# A Nanobody Against an Integrase DNA-Binding Domain

The nanobody covers a mostly helical surface, a mix of charged, polar and hydrophobic side chains, on an integrase DNA-binding domain-containing protein from Pseudomonadota.

Target sequence: MPLTDMEARAAKPREKEYKLTDVQGLYLLIKPSGSKRWYLKYRFAGKESRIALGAYPQVTLGKAREQRDSIKIMIRNGINPSKKREVEKQEAIAETLTFKKVARDWHASNKRWSEDH

Starting nanobody: QVQLQESGGGLVQAGGSLRLSCAASGHTFSVFLMGWFRQAPGKEREFVGAISFSGSILSYADSVKDRFTISRDNAKNTVYLEMNNLKPEDTAVYYCAAGSFYYDSIPSARNYAYWGQGTQVTVSS

Folding the sequences together gives this model.
Amino acid sequence: MPLTDMEARAAKPREKEYKLTDVQGLYLLIKPSGSKRWYLKYRFAGKESRIALGAYPQVTLGKAREQRDSIKIMIRNGINPSKKREVEKQEAIAETLTFKKVARDWHASNKRWSEDH
Amino acid sequence: QVQLQESGGGLVQAGGSLRLSCAASGHTFSVFLMGWFRQAPGKEREFVGAISFSGSILSYADSVKDRFTISRDNAKNTVYLEMNNLKPEDTAVYYCAAGSFYYDSIPSARNYAYWGQGTQVTVSS
Repeated sequence: MPLTDMEARAAKPREKEYKLTDVQGLYLLIKPSGSKRWYLKYRFAGKESRIALGAYPQVTLGKAREQRDSIKIMIRNGINPSKKREVEKQEAIAETLTFKKVARDWHASNKRWSEDH
Repeated sequence: QVQLQESGGGLVQAGGSLRLSCAASGHTFSVFLMGWFRQAPGKEREFVGAISFSGSILSYADSVKDRFTISRDNAKNTVYLEMNNLKPEDTAVYYCAAGSFYYDSIPSARNYAYWGQGTQVTVSS
């Protein structure tokens, strides 16, 4: 049966971690600490895996379901979701570092010019 | 894997309106979140707003809330930024951004792996 928002909100930590299962591989993991996190269980190239979709309640049931549906489209198109997430994370880091490098190189160039004069 | 192209920038008088477009191409099926950022001269890039694939996630920076509207045409893989009641402070290069995942809060640039070249918006007083 589909998970409800009331069930996700009301879930209490237990001695051991446990799952509240939605549909199509989406579940909420409740840890003894009280942490609630969304995961999507999926298969890719014959192997079962999971990918984290963020913390409840910041990521609502509706947002988690929307992210699930997007990831399932990737899988249908032959894209490994975990690998793509890692690549995108690295590209986002590289974009930030490129901006910092350009600013740093500009300052270094100006410093060298000042020292030569 | 995903290319973004902004258009619709230009010069506009204060109080005026302008509509920006961002066309996505490539592996657009993998895009979950599209957003707009802007960068004024000498300032850091600032979040403007974002929309999810379904349109159910819709978020705006406080500075543009109630003046700017983001919409999406999924058939055209295009996102729009409709800007109304423009102010000189809105003068900036506007960038379209996209990502396949939600890592952090919506305004975080860490959610966006793909970026366009930008389009200039200039608001004269």

All structures and binding outcomes here are computer predictions, not measurements. Numbering runs sequentially along each chain. Each round mutates the parent, meaning the best design so far.

## CDR3 and CDR1 against the helices

Round 1: What does S100A in CDR3 do?

Prediction: It is very harmful. Binder Ser100 makes backbone hydrogen bonds to target Gln67 and Glu88, and its hydroxyl also bonds to Glu88. With alanine, the nanobody cannot be placed reliably, suggesting that the hydroxyl matters in this parent.

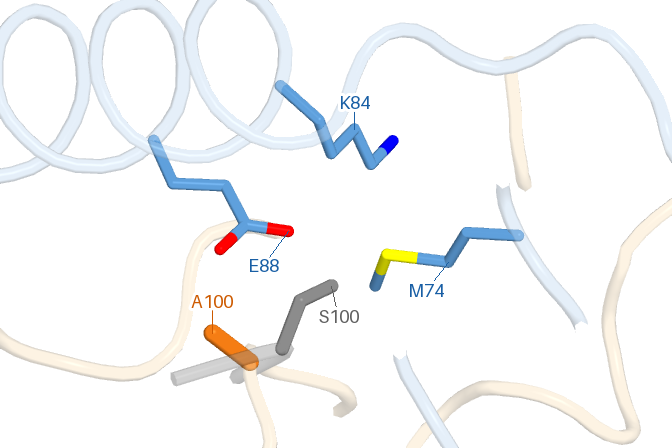
S100A, old side chain gray and new orange, with target Met74, Lys84 and Glu88 in blue. Only one of the repeated predictions is pictured each time, with dashes for its possible hydrogen bonds; the description keeps to bonds found in a majority of the models.

Round 2: How does F29Q in CDR1 fare?

Prediction: It is harmless but brings no gain, so the parent stays. Binder Phe29 rests against target Ile73, Asn77 and Ile79, whereas glutamine only grazes the first two, and binder Ser30 leaves target Lys84. This packing appears dispensable.

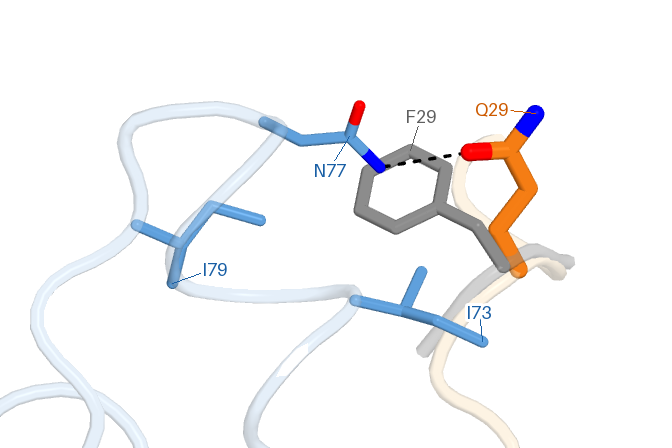
F29Q with target Ile73, Asn77 and Ile79.

## CDR2 and its neighboring loops

Round 3: What if F53K and I57P in CDR2 accompany S100G?

Prediction: The set is very harmful, leaving no dependable pose. In the parent, Phe53 brushes target Glu66, Ile57 meets target Lys63, and Ser100 bonds to target Gln67 and Glu88. Proline and glycine may disturb the loops, but no mutation can be singled out.

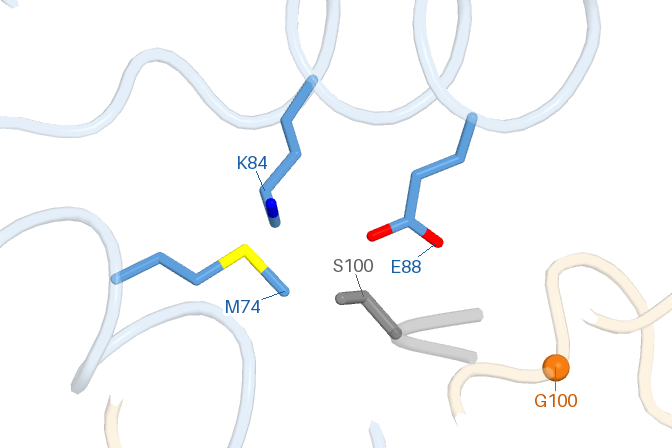
S100G, overlaid on the parent's pose, with target Met74, Lys84 and Glu88.

Round 4: What comes of F29W, S56N and A113L, one in each CDR?

Prediction: Together they are harmful. Binder Trp29 keeps phenylalanine's partners, Asn56 retains the hydrogen bond to target Glu66, and Leu113 reaches target Ala92 as well as Glu88. Binder Ser30 loses target Lys84, but that was harmless in round 2, so the contacts leave the decline unexplained.

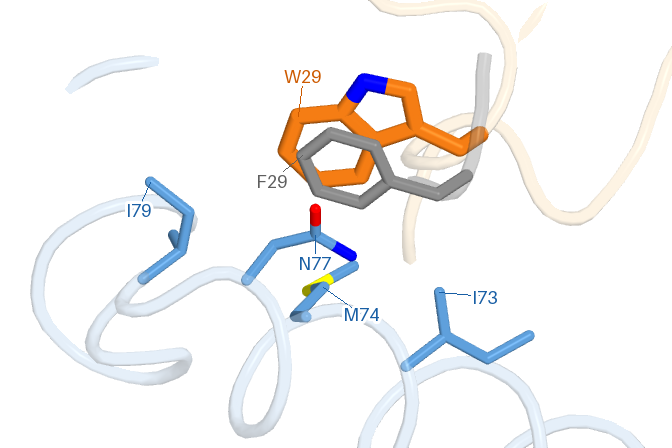
F29W with target Ile73, Met74, Asn77 and Ile79.

Round 5: What is the effect of F32R in CDR1?

Prediction: It is severely harmful. Binder Phe32 lies against target Glu66, Gln67 and Ser70. Arginine could in principle pair with the glutamate, yet no convincing complex emerges, perhaps because a flexible, charged chain cannot replace the ring's packing.

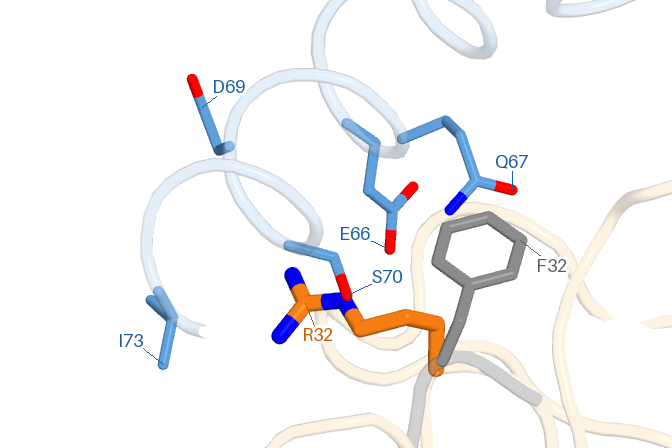
F32R, overlaid on the parent's pose, with target Glu66, Gln67 and Ser70.

Round 6: How do F32G, S56A and F101Y act together?

Prediction: They are very harmful, and the binding mode becomes uncertain. The binder gives up Phe32's ring and the Ser56 hydroxyl that bonds to target Glu66. It also adds a hydroxyl to CDR3's Phe101, which sits against target Ile71 and Met74. Any of these could contribute.

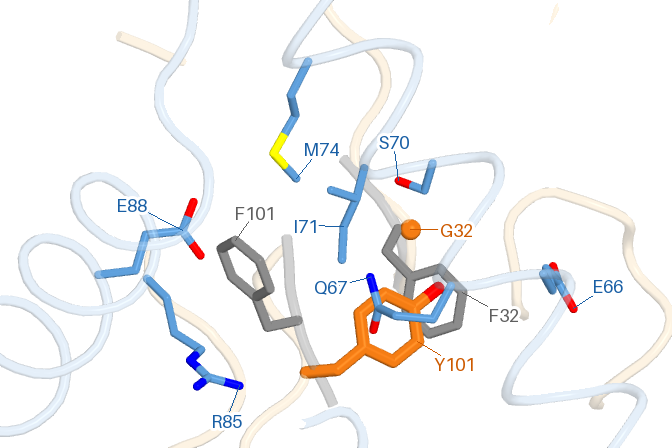
F101Y and F32G, overlaid on the parent's pose, with target Glu66, Gln67, Ile71 and Met74.

Round 7: What follows from S56D in CDR2 with G99R and S100A in CDR3?

Prediction: The combination is helpful and becomes the parent. At binder position 56, a hydrogen bond to target Glu66 gives way to a close approach of like charges. Binder Arg99, like the glycine before it, only skims target Glu88, while Ala100 keeps the backbone bonds to target Gln67 and Glu88.

Elsewhere, binder Val31 gains target Ile73 and Met74, and binder Phe53 settles onto target Glu66. Binder Phe29 releases target Asn77 and Ile79, and Ser30 releases target Lys84. This repacking may explain the gain, though no single mutation earns the credit. S100A was very harmful alone, so its effect seems to depend on context.

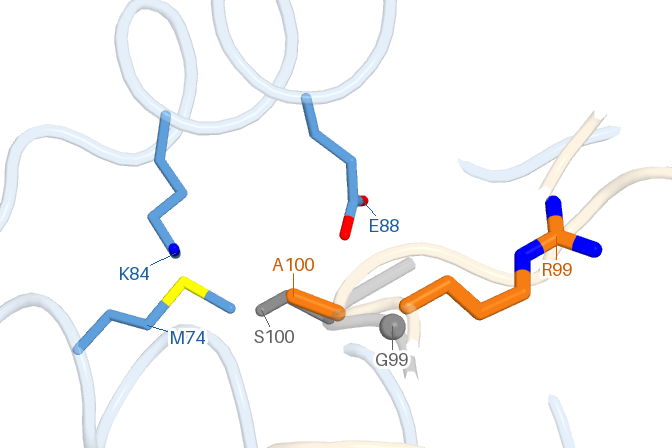
S100A and G99R with target Met74, Lys84 and Glu88.

## CDR3 between the helices

Round 8: What does F101Q do?

Prediction: The mutation is very harmful. Binder Phe101 nestles among target Ile71, Met74, Pro81, Lys84 and Arg85, with its backbone bonded to target Glu88. Glutamine yields no trustworthy pose, probably because a polar amide suits this largely nonpolar pocket poorly.

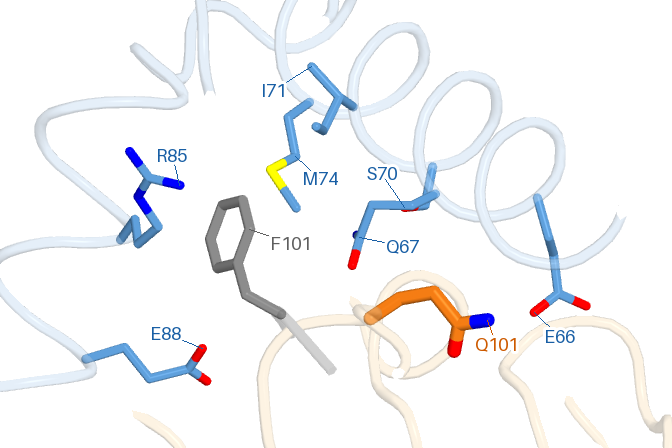
F101Q, overlaid on the parent's pose, with target Ile71, Met74, Arg85 and Glu88.

Round 9: And F101L?

Prediction: This too is very harmful, with no reliable placement. Leucine is hydrophobic but smaller and not flat, suggesting that packing against target Ile71 and Met74 also depends on shape.

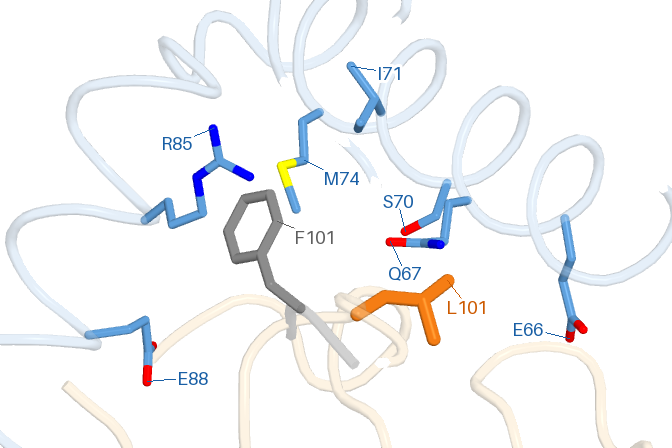
F101L with target Ile71, Met74, Arg85 and Glu88.

## The center of the site and its flanks

Round 10: What happens with V31L, F53R and N111R, spanning the three CDRs?

Prediction: They are strongly harmful, and no clear pose results. In the parent, Val31 contacts target Ile73 and Met74, Phe53 lies along target Glu66, Asp69, Ser70 and Ile73, and Asn111 hardly reaches target Ala92. Added bulk or charge may disrupt the packing.

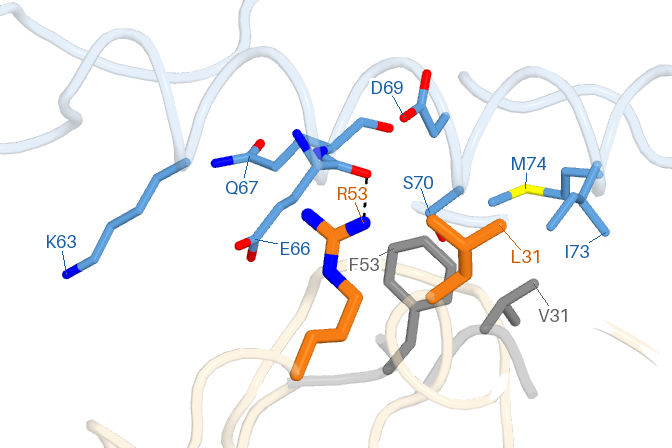
F53R and V31L with target Glu66, Asp69, Ser70, Ile73 and Met74.

Round 11: How does F101W compare with the parent?

Prediction: It is very harmful. Tryptophan keeps most of phenylalanine's partners, loses target Lys84 and adds target Ile51 and Gln67. Among other shifts, the backbone bond to target Glu88 becomes a side-chain bond, and binder Ser52 loses its bond to target Glu66. The larger ring may fit only by displacing its neighbors.

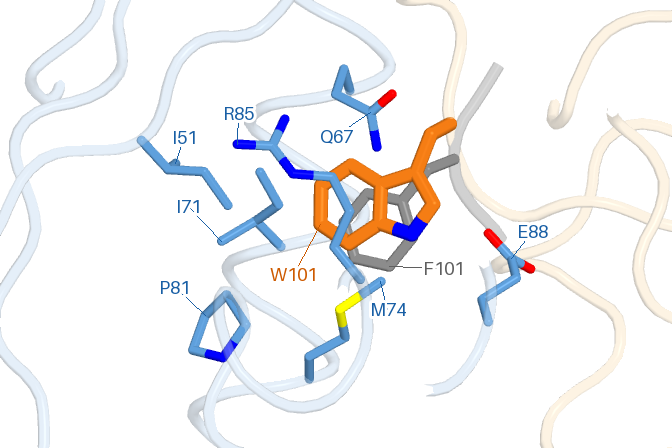
F101W with target Ile51, Gln67, Ile71, Met74 and Glu88.

Round 12: Where does F32V lead?

Prediction: The change is harmful. In this parent, Phe32 only grazes target Lys84 and Glu88, and valine makes similarly faint contact with target Glu66, Gln67 and Ser70. Binder Phe29 regains its starting contacts, while Val31 and Phe53 lose those gained in round 7. The ring may help position the loops.

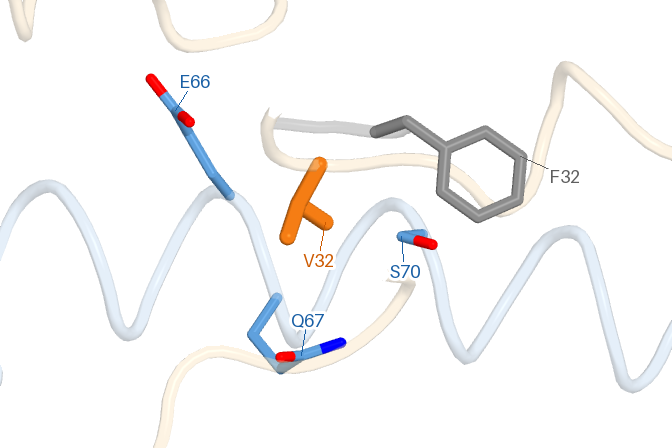
F32V, with the parent overlaid on the new pose, near target Glu66, Gln67 and Ser70.

Round 13: What about V31S in CDR1 with S54K and I57W in CDR2?

Prediction: The trio is harmful. Binder Ser31 largely loses valine's hold on target Ile73 and Met74, and Lys54 forfeits serine's hydrogen bond to target Glu66. Binder Trp57 stays against target Lys63 and bonds to Glu66, but this and gains elsewhere apparently fail to compensate.

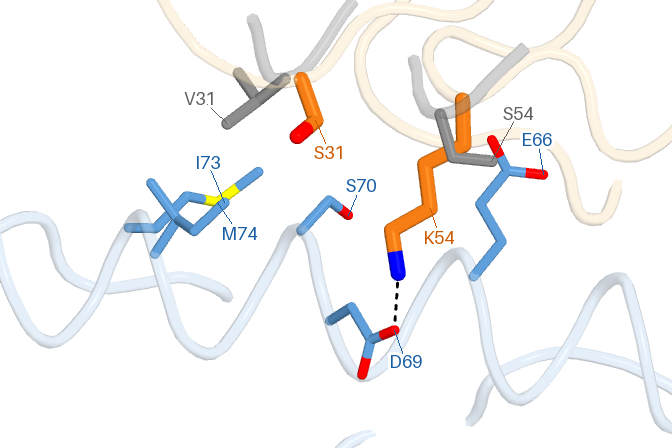
V31S and S54K with target Glu66, Asp69, Ile73 and Met74.

Round 14: What results from I57F in CDR2 with A100G and R110T in CDR3?

Prediction: They are very harmful, leaving the pose unresolved. The parent's Ile57 contacts target Lys63 and Glu66, its Ala100 backbone bonds to target Gln67 and Glu88, and its Arg110 skims target Ala92 and Thr96. Glycine may loosen CDR3, although, as in round 3, it is not tested alone.

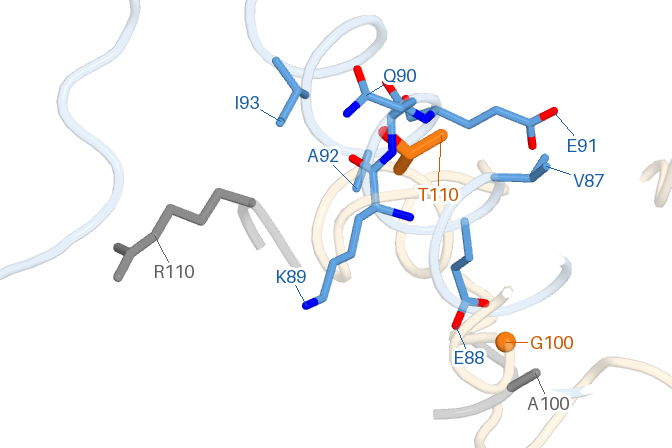
A100G and R110T, overlaid on the parent's pose, with target Glu88, Lys89 and Ala92.

## In and around CDR1

Round 15: What does L33I do?

Prediction: It is helpful and is carried forward. Neither side chain makes lasting contact with the target. However, binder Phe53 and Ser54 gain backbone bonds to target Glu66, Phe53 trades target Asp69 for Gln67, and binder Tyr103 leaves target Leu53. Isoleucine, branched close to the backbone, may act indirectly by adjusting CDR2.

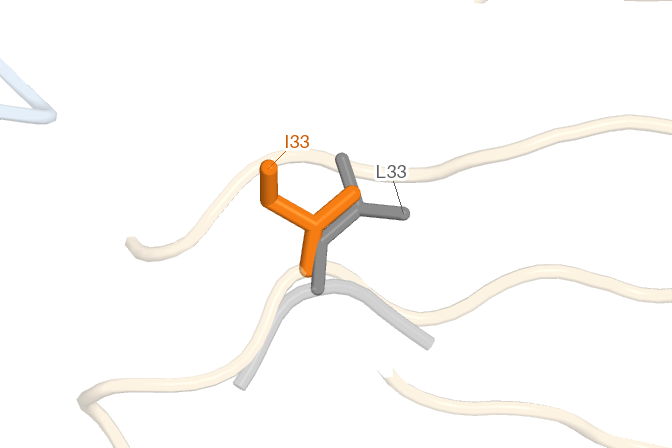
L33I, with no target residue near enough to be drawn.

Round 16: How do T28A and S30L in CDR1 fare with R99E in CDR3?

Prediction: The set is very harmful, and no credible complex forms. Alanine removes the hydroxyl of binder Thr28, which bonds to target Asn77. Binder Ser30 and Arg99 only brush target Ile73 and Glu88, respectively, but a glutamate at position 99 might repel the latter. These effects cannot be separated.

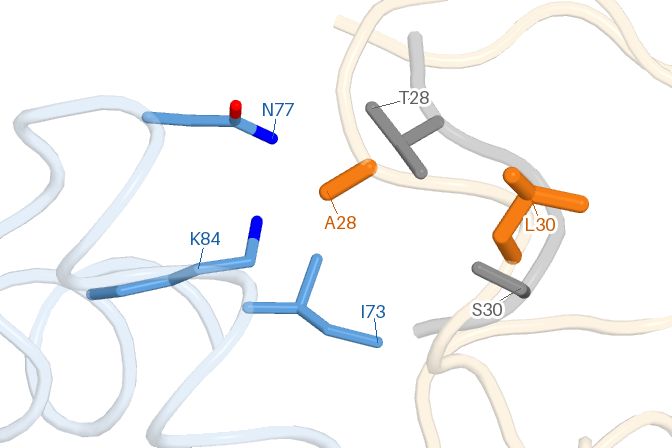
S30L and T28A, overlaid on the parent's pose, with target Ile73, Asn77 and Lys84.

## The whole interface

The best design comes from round 15 and carries L33I, S56D, G99R and S100A. Its predicted binding is far better than the starting nanobody's, with moderate confidence in the modelled interface.

Final sequence: QVQLQESGGGLVQAGGSLRLSCAASGHTFSVFIMGWFRQAPGKEREFVGAISFSGDILSYADSVKDRFTISRDNAKNTVYLEMNNLKPEDTAVYYCAARAFYYDSIPSARNYAYWGQGTQVTVSS

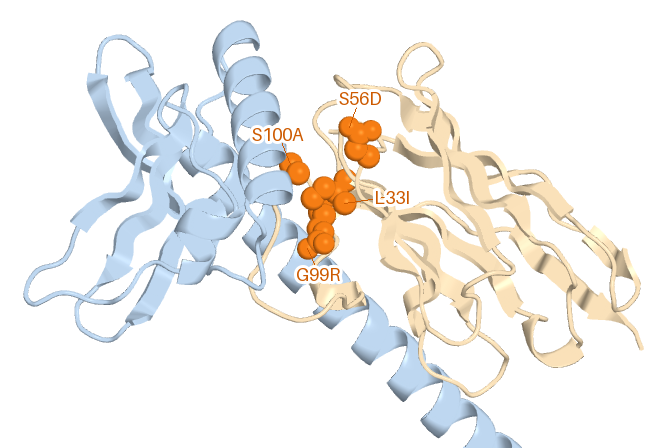
The final complex, target pale blue and binder pale orange, with side chains that differ from the start as orange spheres.

At the center, the predictions favor phenylalanine at binder position 101, against target Ile71, Met74, Lys84 and Arg85. Glutamine, leucine and tryptophan are each very harmful there. Beside it, binder Ala100 makes backbone bonds to target Gln67 and Glu88, though alanine is favored only in the company of Asp56 and Arg99.

In CDR2, the favored design surrounds target Glu66 with small hydrogen-bonding residues, binder Ser52 and Ser54, and hydrophobic ones, Phe53 and Ile57. In CDR1, it places Val31 on target Ile73 and Met74, with aromatic Phe32 and branched Ile33 as likely supports. Binder Phe29 appears replaceable, at least by glutamine in the starting design.

The predictions argue against replacing binder Phe101 or Phe32. More tentatively, since these mutations occur only in combinations, they disfavor glycine at binder position 100 and long, positive side chains at 53 or 54, despite the acidic target residues nearby.